Scientist: The target is a putative pre-16S rRNA nuclease from the Parcubacteria group: MTDVKILAIDFGQKNIGLAVSNQNETIAFPHSVLTNDRQLLRNLEKIVSTEGVEKIVLGESLYKKNTKNNEQLIQFKQELTQRLNLPIDCEDELLTSEAIRAIKPQTKKHRHDLAAMLILEAYLKRKHN

The starting nanobody, numbered sequentially like the target, is: QVQLVESGGGLVQAGGSLRLSCAASGSIFDIRSMGWYRQAPGKERELVAAILSNGETDYADSVKGRFTISRDNAKNTVYLQMNSLKPEDTAVYYCNFRARSRDSGTSPVHPYWGKGTPVTVSS

Predicted starting complex, target first:
């Protein structure tokens, strides 16, 4: 597979987790955790620029599509589209929930960057078959 | 200094075709992606098509099957073949490259934009 730099985002109300693919695109790495505040999109623009990101993968829970609980995520996706101008794919977080449970020690402290890494790993596996 | 030069826009009847071109000049290198965006009056800018460094393509749902993005890496040029055009495709079309520039040394990857080329599809 070729060198596509992908940024995965685990969106949370308080914190945003980030993970990036490396040159091999078979490996995901946790990158950072950002505060979900007024500087979020500016900070994301900077990371996209620094890392040379070509595509965003946004974690999405399909079970929330039947409720208004997804309103913040929908608005965030719209803002990403307008500010970053990159292709955005969504990855179903339900598929990554089993992998998150396997990393039980993080239960004391939710690691948004590890969750983003797992989202990206699932995406890369699905993309590569 | 990087400059993007667009061509191929214009007026066309519904059902017709246009081919947009956008060439980058200047000290561009390490191109990570090329793409086309459009903005109709009173609407937000939207992604039409993108082509990534590995050749992978991504399209807006509204244009899938009608539009084709392609590139010529030797010429630093991106193309958009637009077939079966509809009045709702009327917009200003912008090309976008995300790349590094030698003028910036080890600068991060930056977005570069064309000035836009109008496309009008009449019924």

How does it sit?

Colleague: Every structure and outcome here is computed, not measured. Its CDR1 and CDR2 loops meet around target Glu54, CDR3 lies against target Ser49, and the framework covers target Asn85 and Pro87.

Scientist: I'm considering ordering R32Y. Does it bind better or worse?

Colleague: Far worse, by prediction. Binder Arg32 forms a salt bridge with target Glu54 and hydrogen-bonds to target Asp3's backbone. Tyrosine removes that charge, but the mutant cannot be placed reliably, so the cause is uncertain.

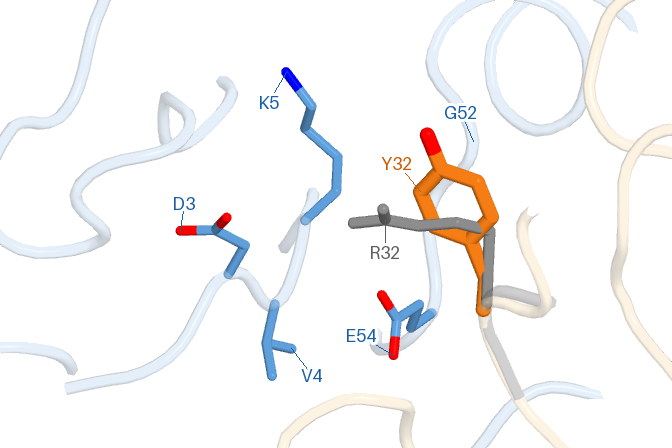
R32Y overlaid on the earlier pose near target Asp3 and Glu54, with the old side chain gray, the new orange and target residues blue. Each close-up shows one of several predicted models, with close polar atoms joined by dashes; the description keeps to bonds found in a majority of the models.

Scientist: Would V109W strengthen binding?

Colleague: Yes, it is predicted to. Binder Trp109 keeps valine's backbone hydrogen bonds to target Ser49 and extends its packing from Gly52 to Thr50 and Glu51. The broader contact probably helps, although binder Arg32 loses its salt bridge. This becomes the best design so far, which each mutant builds on until another beats it.

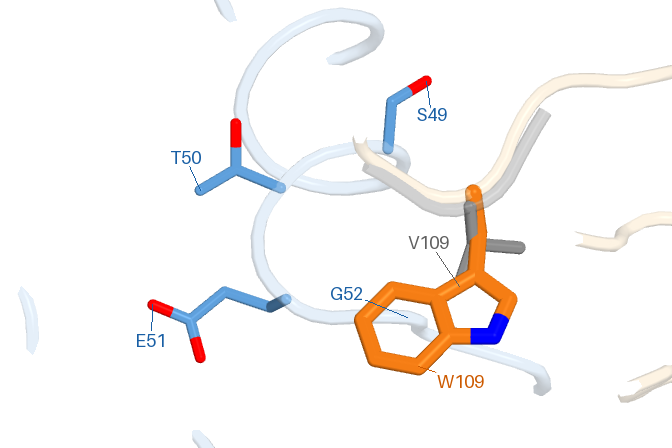
V109W beside target Ser49, Thr50, Glu51 and Gly52.

Scientist: Does L52V/S53L cost us anything?

Colleague: Yes, a great deal of predicted binding. Binder Leu52 rests against target Val4, Glu54 and Lys55, while binder Ser53 hydrogen-bonds to Asp3 and Glu54. Shortening one and removing the other's hydroxyl could both hurt, but no dependable pose emerges.

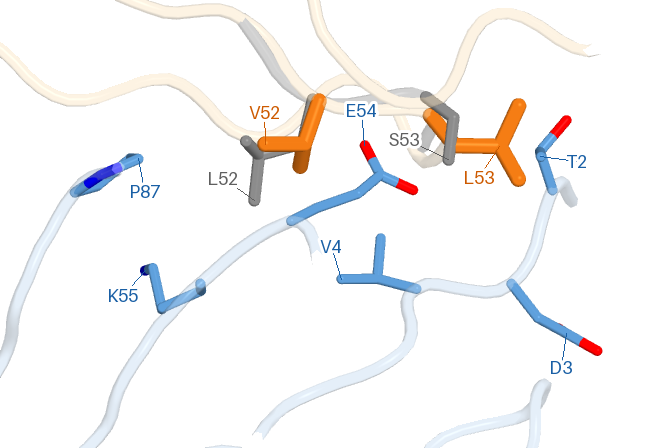
L52V/S53L overlaid on the earlier pose near target Asp3, Glu54 and Lys55.

Scientist: Is E56D/W109V predicted to be the better binder?

Colleague: No, predicted worse. Binder Glu56 pairs with target Lys55 and Lys127, whereas the shorter aspartate reaches only Lys127. Valine also gives up target Thr50 and Glu51, so either substitution could be responsible.

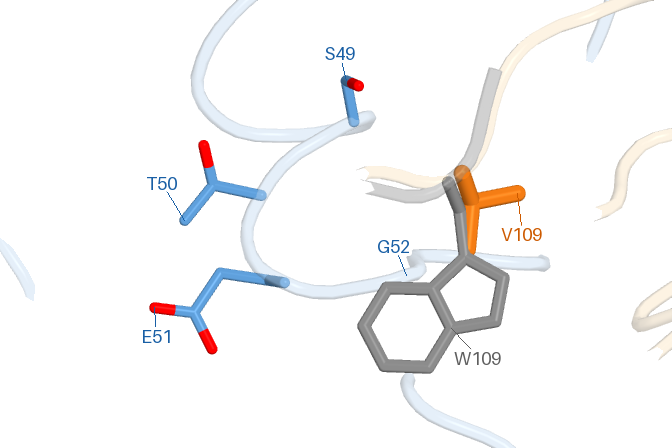
W109V beside target Thr50 and Glu51.

Scientist: Does N54F bind better or worse?

Colleague: Much worse; predicted binding drops sharply. Binder Asn54 touches target Val4. A bulky ring may not fit there, though the mutant has no trustworthy placement to confirm that.

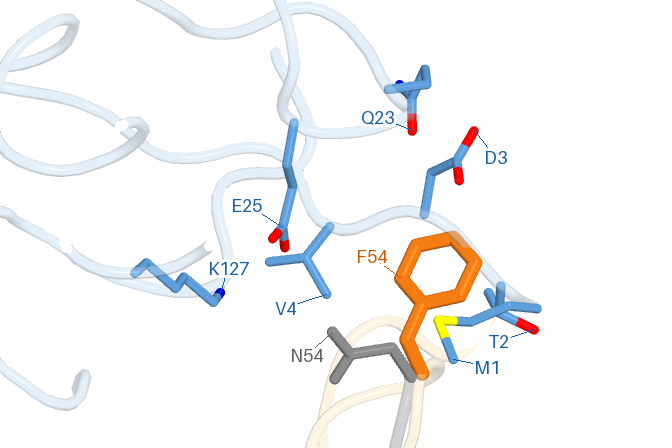
N54F overlaid on the earlier pose near target Val4 and Glu25.

Scientist: With R32D/W109K, would binding get stronger?

Colleague: No, it is expected to weaken greatly, with no reliable pose. Plausibly, aspartate repels target Glu54, and lysine cannot replace tryptophan's broad face against target Thr50 through Gly52.

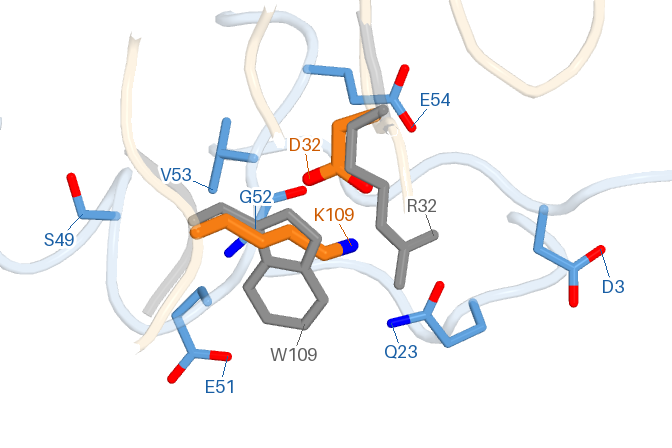
R32D/W109K overlaid on the earlier pose near target Ser49, Glu51 and Glu54.

Scientist: Is there a cost to N96H?

Colleague: Yes, a large predicted loss. Binder Asn96 only grazes target Asn85, and the mutant's position is uncertain, so the contacts don't explain it.

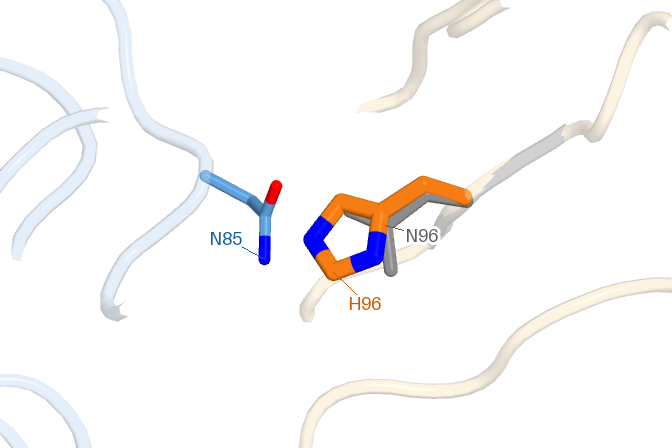
N96H overlaid on the earlier pose near target Asn85.

Scientist: Is S33T/D58N predicted to bind better?

Colleague: Yes, predicted better. Binder Thr33 keeps serine's backbone hydrogen bond to target Glu54, bonds further with it, and touches target Leu86. Binder Asn58 hydrogen-bonds to target Asp89, where aspartate faces a like charge. Either may help, and both carry forward.

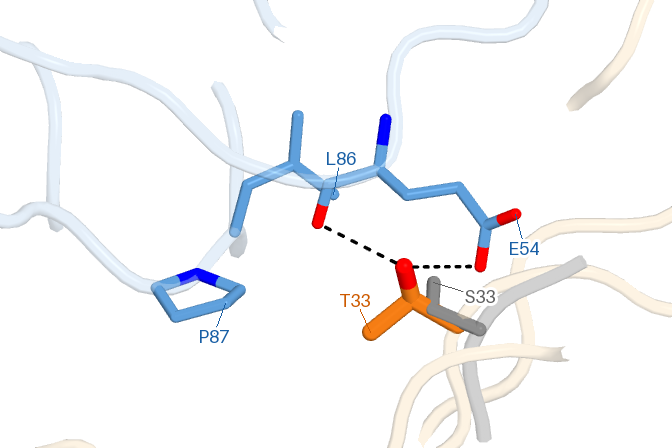
S33T beside target Glu54 and Leu86.

Scientist: If I order R32K/A50V, is it better or worse?

Colleague: Neither; predicted binding is about the same. Lysine still touches target Glu54, and valine target Pro87. Binder Thr33 loses its hydrogen bonds to Glu54, perhaps offset by one from binder Arg45 to target Asn85. Neither substitution is kept.

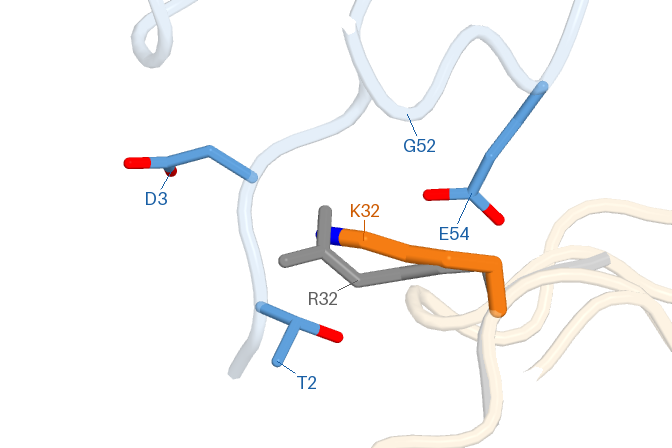
R32K beside target Gly52 and Glu54.

Scientist: Would N58K/H110S make binding stronger?

Colleague: No, it is expected to stay similar. Lysine replaces the hydrogen bond to target Asp89 with a salt bridge, while serine loses histidine's faint contact with target Ser49. Binder Glu56 also ends up near Asp89, possibly cancelling any gain. The pair is left out.

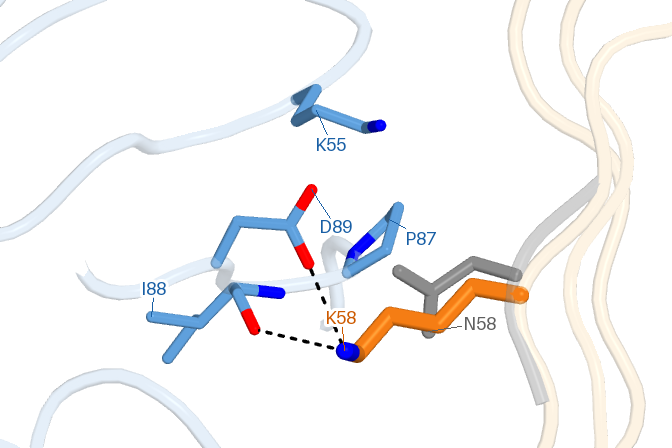
N58K beside target Pro87, Ile88 and Asp89.

Scientist: Does R98L cost any binding?

Colleague: Yes, modelled binding falls. Binder Arg98 lies against target Val48 and Leu86 and hydrogen-bonds to Ser49 and the Leu84 backbone. Leucine merely brushes the surface, probably lacking both the reach and the polar tip.

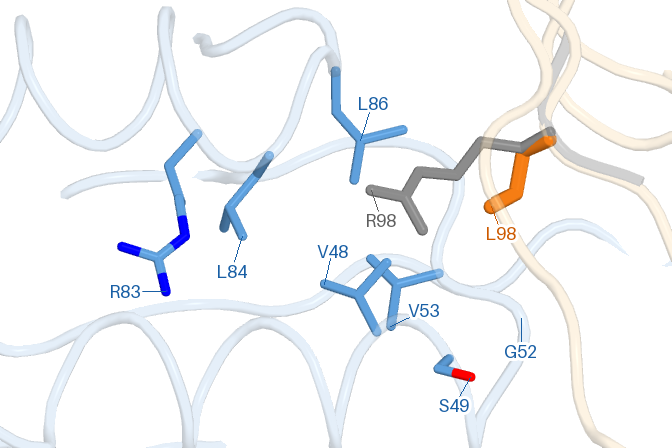
R98L beside target Val48, Ser49, Leu84 and Leu86.

Scientist: Is N96A/R98S the better binder in the predictions?

Colleague: No, predicted worse. Binder Ala96 sits more closely against target Asn85, but serine loses arginine's hydrogen bonds and packing. Given R98L, that loss is the likelier cause.

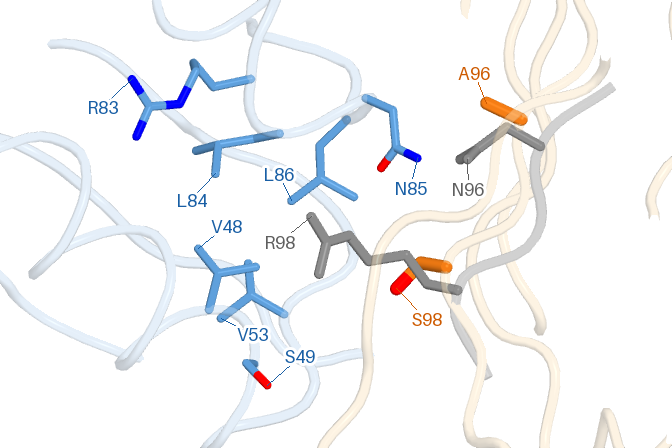
N96A/R98S beside target Ser49, Leu84 and Asn85.

Scientist: Would S53N bind better or worse?

Colleague: Neither; it is computed to be comparable, so serine stays. Asparagine trades the side-chain hydrogen bond with target Glu54 for one to target Asp3's backbone, while its own backbone still holds Glu54.

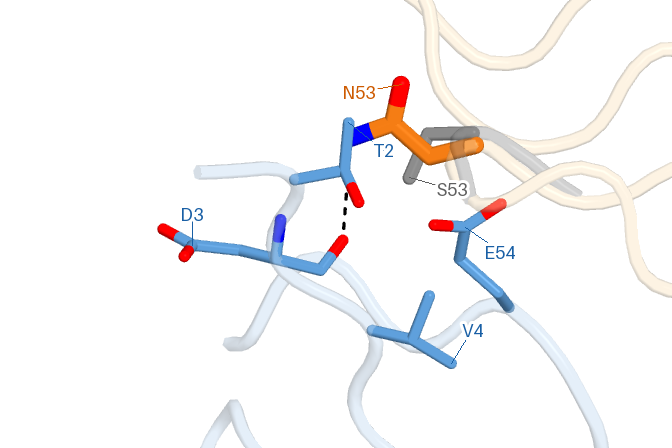
S53N beside target Asp3 and Glu54.

Scientist: If the binder carried N58F/R98L, would it bind more strongly?

Colleague: No, predicted binding weakens greatly. Phenylalanine keeps contact with target Pro87 but cannot hydrogen-bond to Asp89, and leucine again forfeits arginine's bonds. The drop exceeds that of R98L alone, suggesting phenylalanine adds harm.

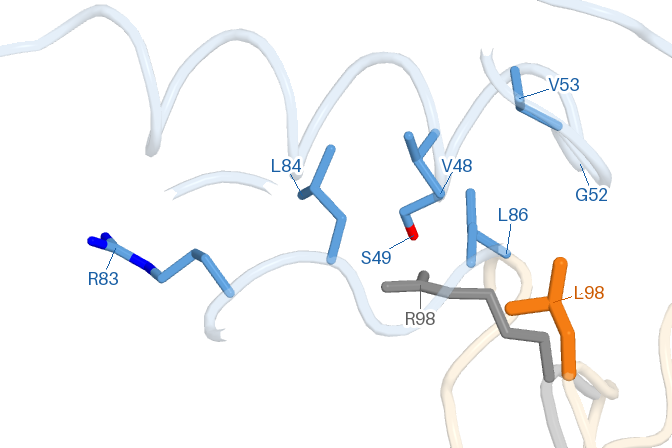
R98L beside target Val48, Ser49 and Leu84.

Scientist: Do we lose anything with S53R?

Colleague: No, predicted binding holds, though without a gain serine remains. Arginine touches target Thr2 and keeps only the backbone hydrogen bond to target Glu54, so serine's hydroxyl seems dispensable.

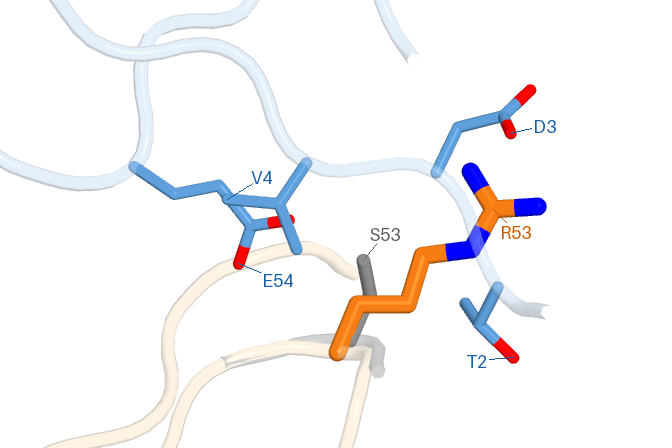
S53R beside target Thr2 and Glu54.

Scientist: Is L52N predicted to be an improvement?

Colleague: No, predicted far worse. Leucine lies against target Glu54 and Lys55; asparagine leaves Lys55 and bonds to Glu54's backbone, while binder Thr33 loses its hydrogen bonds to Glu54. A polar group here may disrupt both packing and its neighbor's bonding.

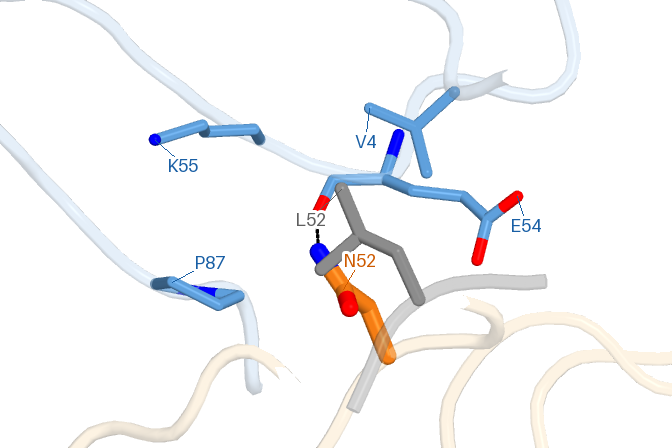
L52N beside target Glu54, Lys55 and Pro87.

Scientist: Does R32S/L52I bind better or worse?

Colleague: Worse; computed binding drops. Both new residues still touch target Glu54, but isoleucine misses target Lys55, and binder Thr33 loses some bonding to Glu54. Leucine's shape may matter, though the substitutions aren't separated.

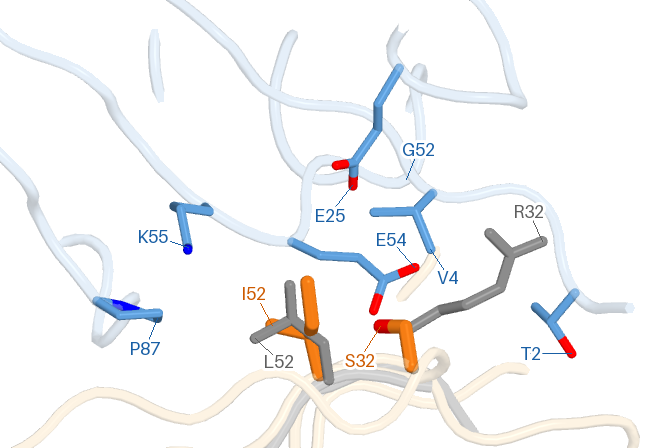
R32S/L52I beside target Glu54 and Lys55.

Scientist: Would binding strengthen with N54G/P108S?

Colleague: Yes, by prediction, and both are kept. Glycine gives up contact with target Val4, while serine touches target Ser49 as proline does. Binder Glu56 gains a salt bridge to target Lys5, but binder Thr33 loses some hydrogen bonding. The contacts don't clearly explain the gain; more flexible loops may settle better.

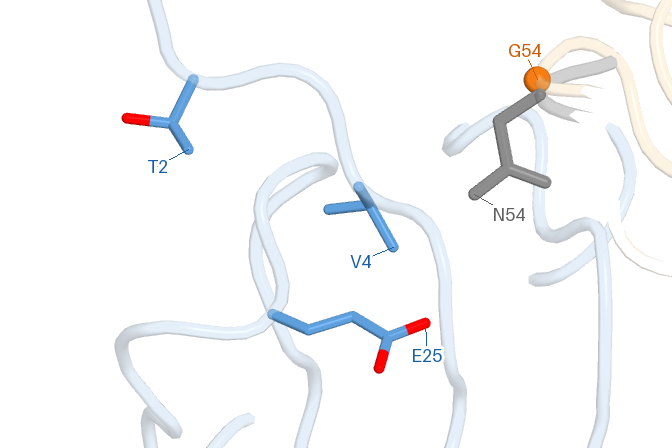
N54G beside target Thr2, Val4 and Glu25.

Scientist: Which design is best overall?

Colleague: S33T/N54G/D58N/P108S/V109W, predicted to bind far better than the start, with a confidently modelled interface: QVQLVESGGGLVQAGGSLRLSCAASGSIFDIRTMGWYRQAPGKERELVAAILSGGETNYADSVKGRFTISRDNAKNTVYLQMNSLKPEDTAVYYCNFRARSRDSGTSSWHPYWGKGTPVTVSS

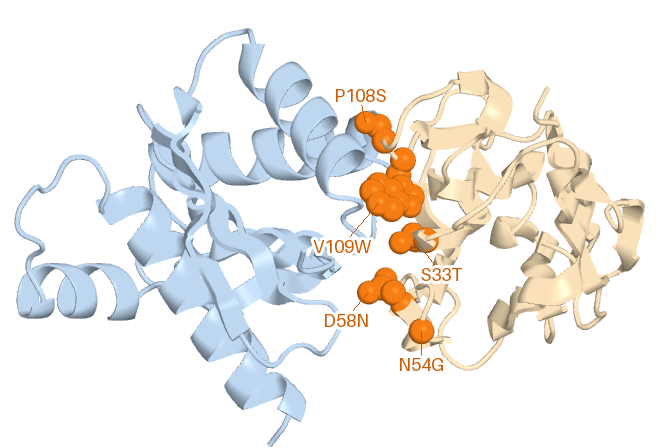
The final complex, with the target pale blue, the binder pale orange and side chains differing from the start as orange spheres.

Scientist: What does this target want from a binder?

Colleague: In CDR3, the predictions favor a broad aromatic, Trp109, over target Thr50 through Gly52, and a long hydrogen-bond donor, Arg98, reaching target Ser49 and Leu84. Around target Glu54, they favor the binder's hydrophobic Leu52, small polar Thr33 and a positive residue at 32. Binder Glu56 suits the target's lysines, and asparagine or lysine at 58 suits target Asp89, while framework Tyr37, Leu47 and Trp113 cover target Asn85 and Pro87. Several of these preferences, like binder Gly54 and Ser108, rest only on paired substitutions.

Binder position 53 tolerates asparagine or arginine. The predictions argue against tyrosine at 32, asparagine at 52, phenylalanine at 54, histidine at 96 and shorter side chains at 98.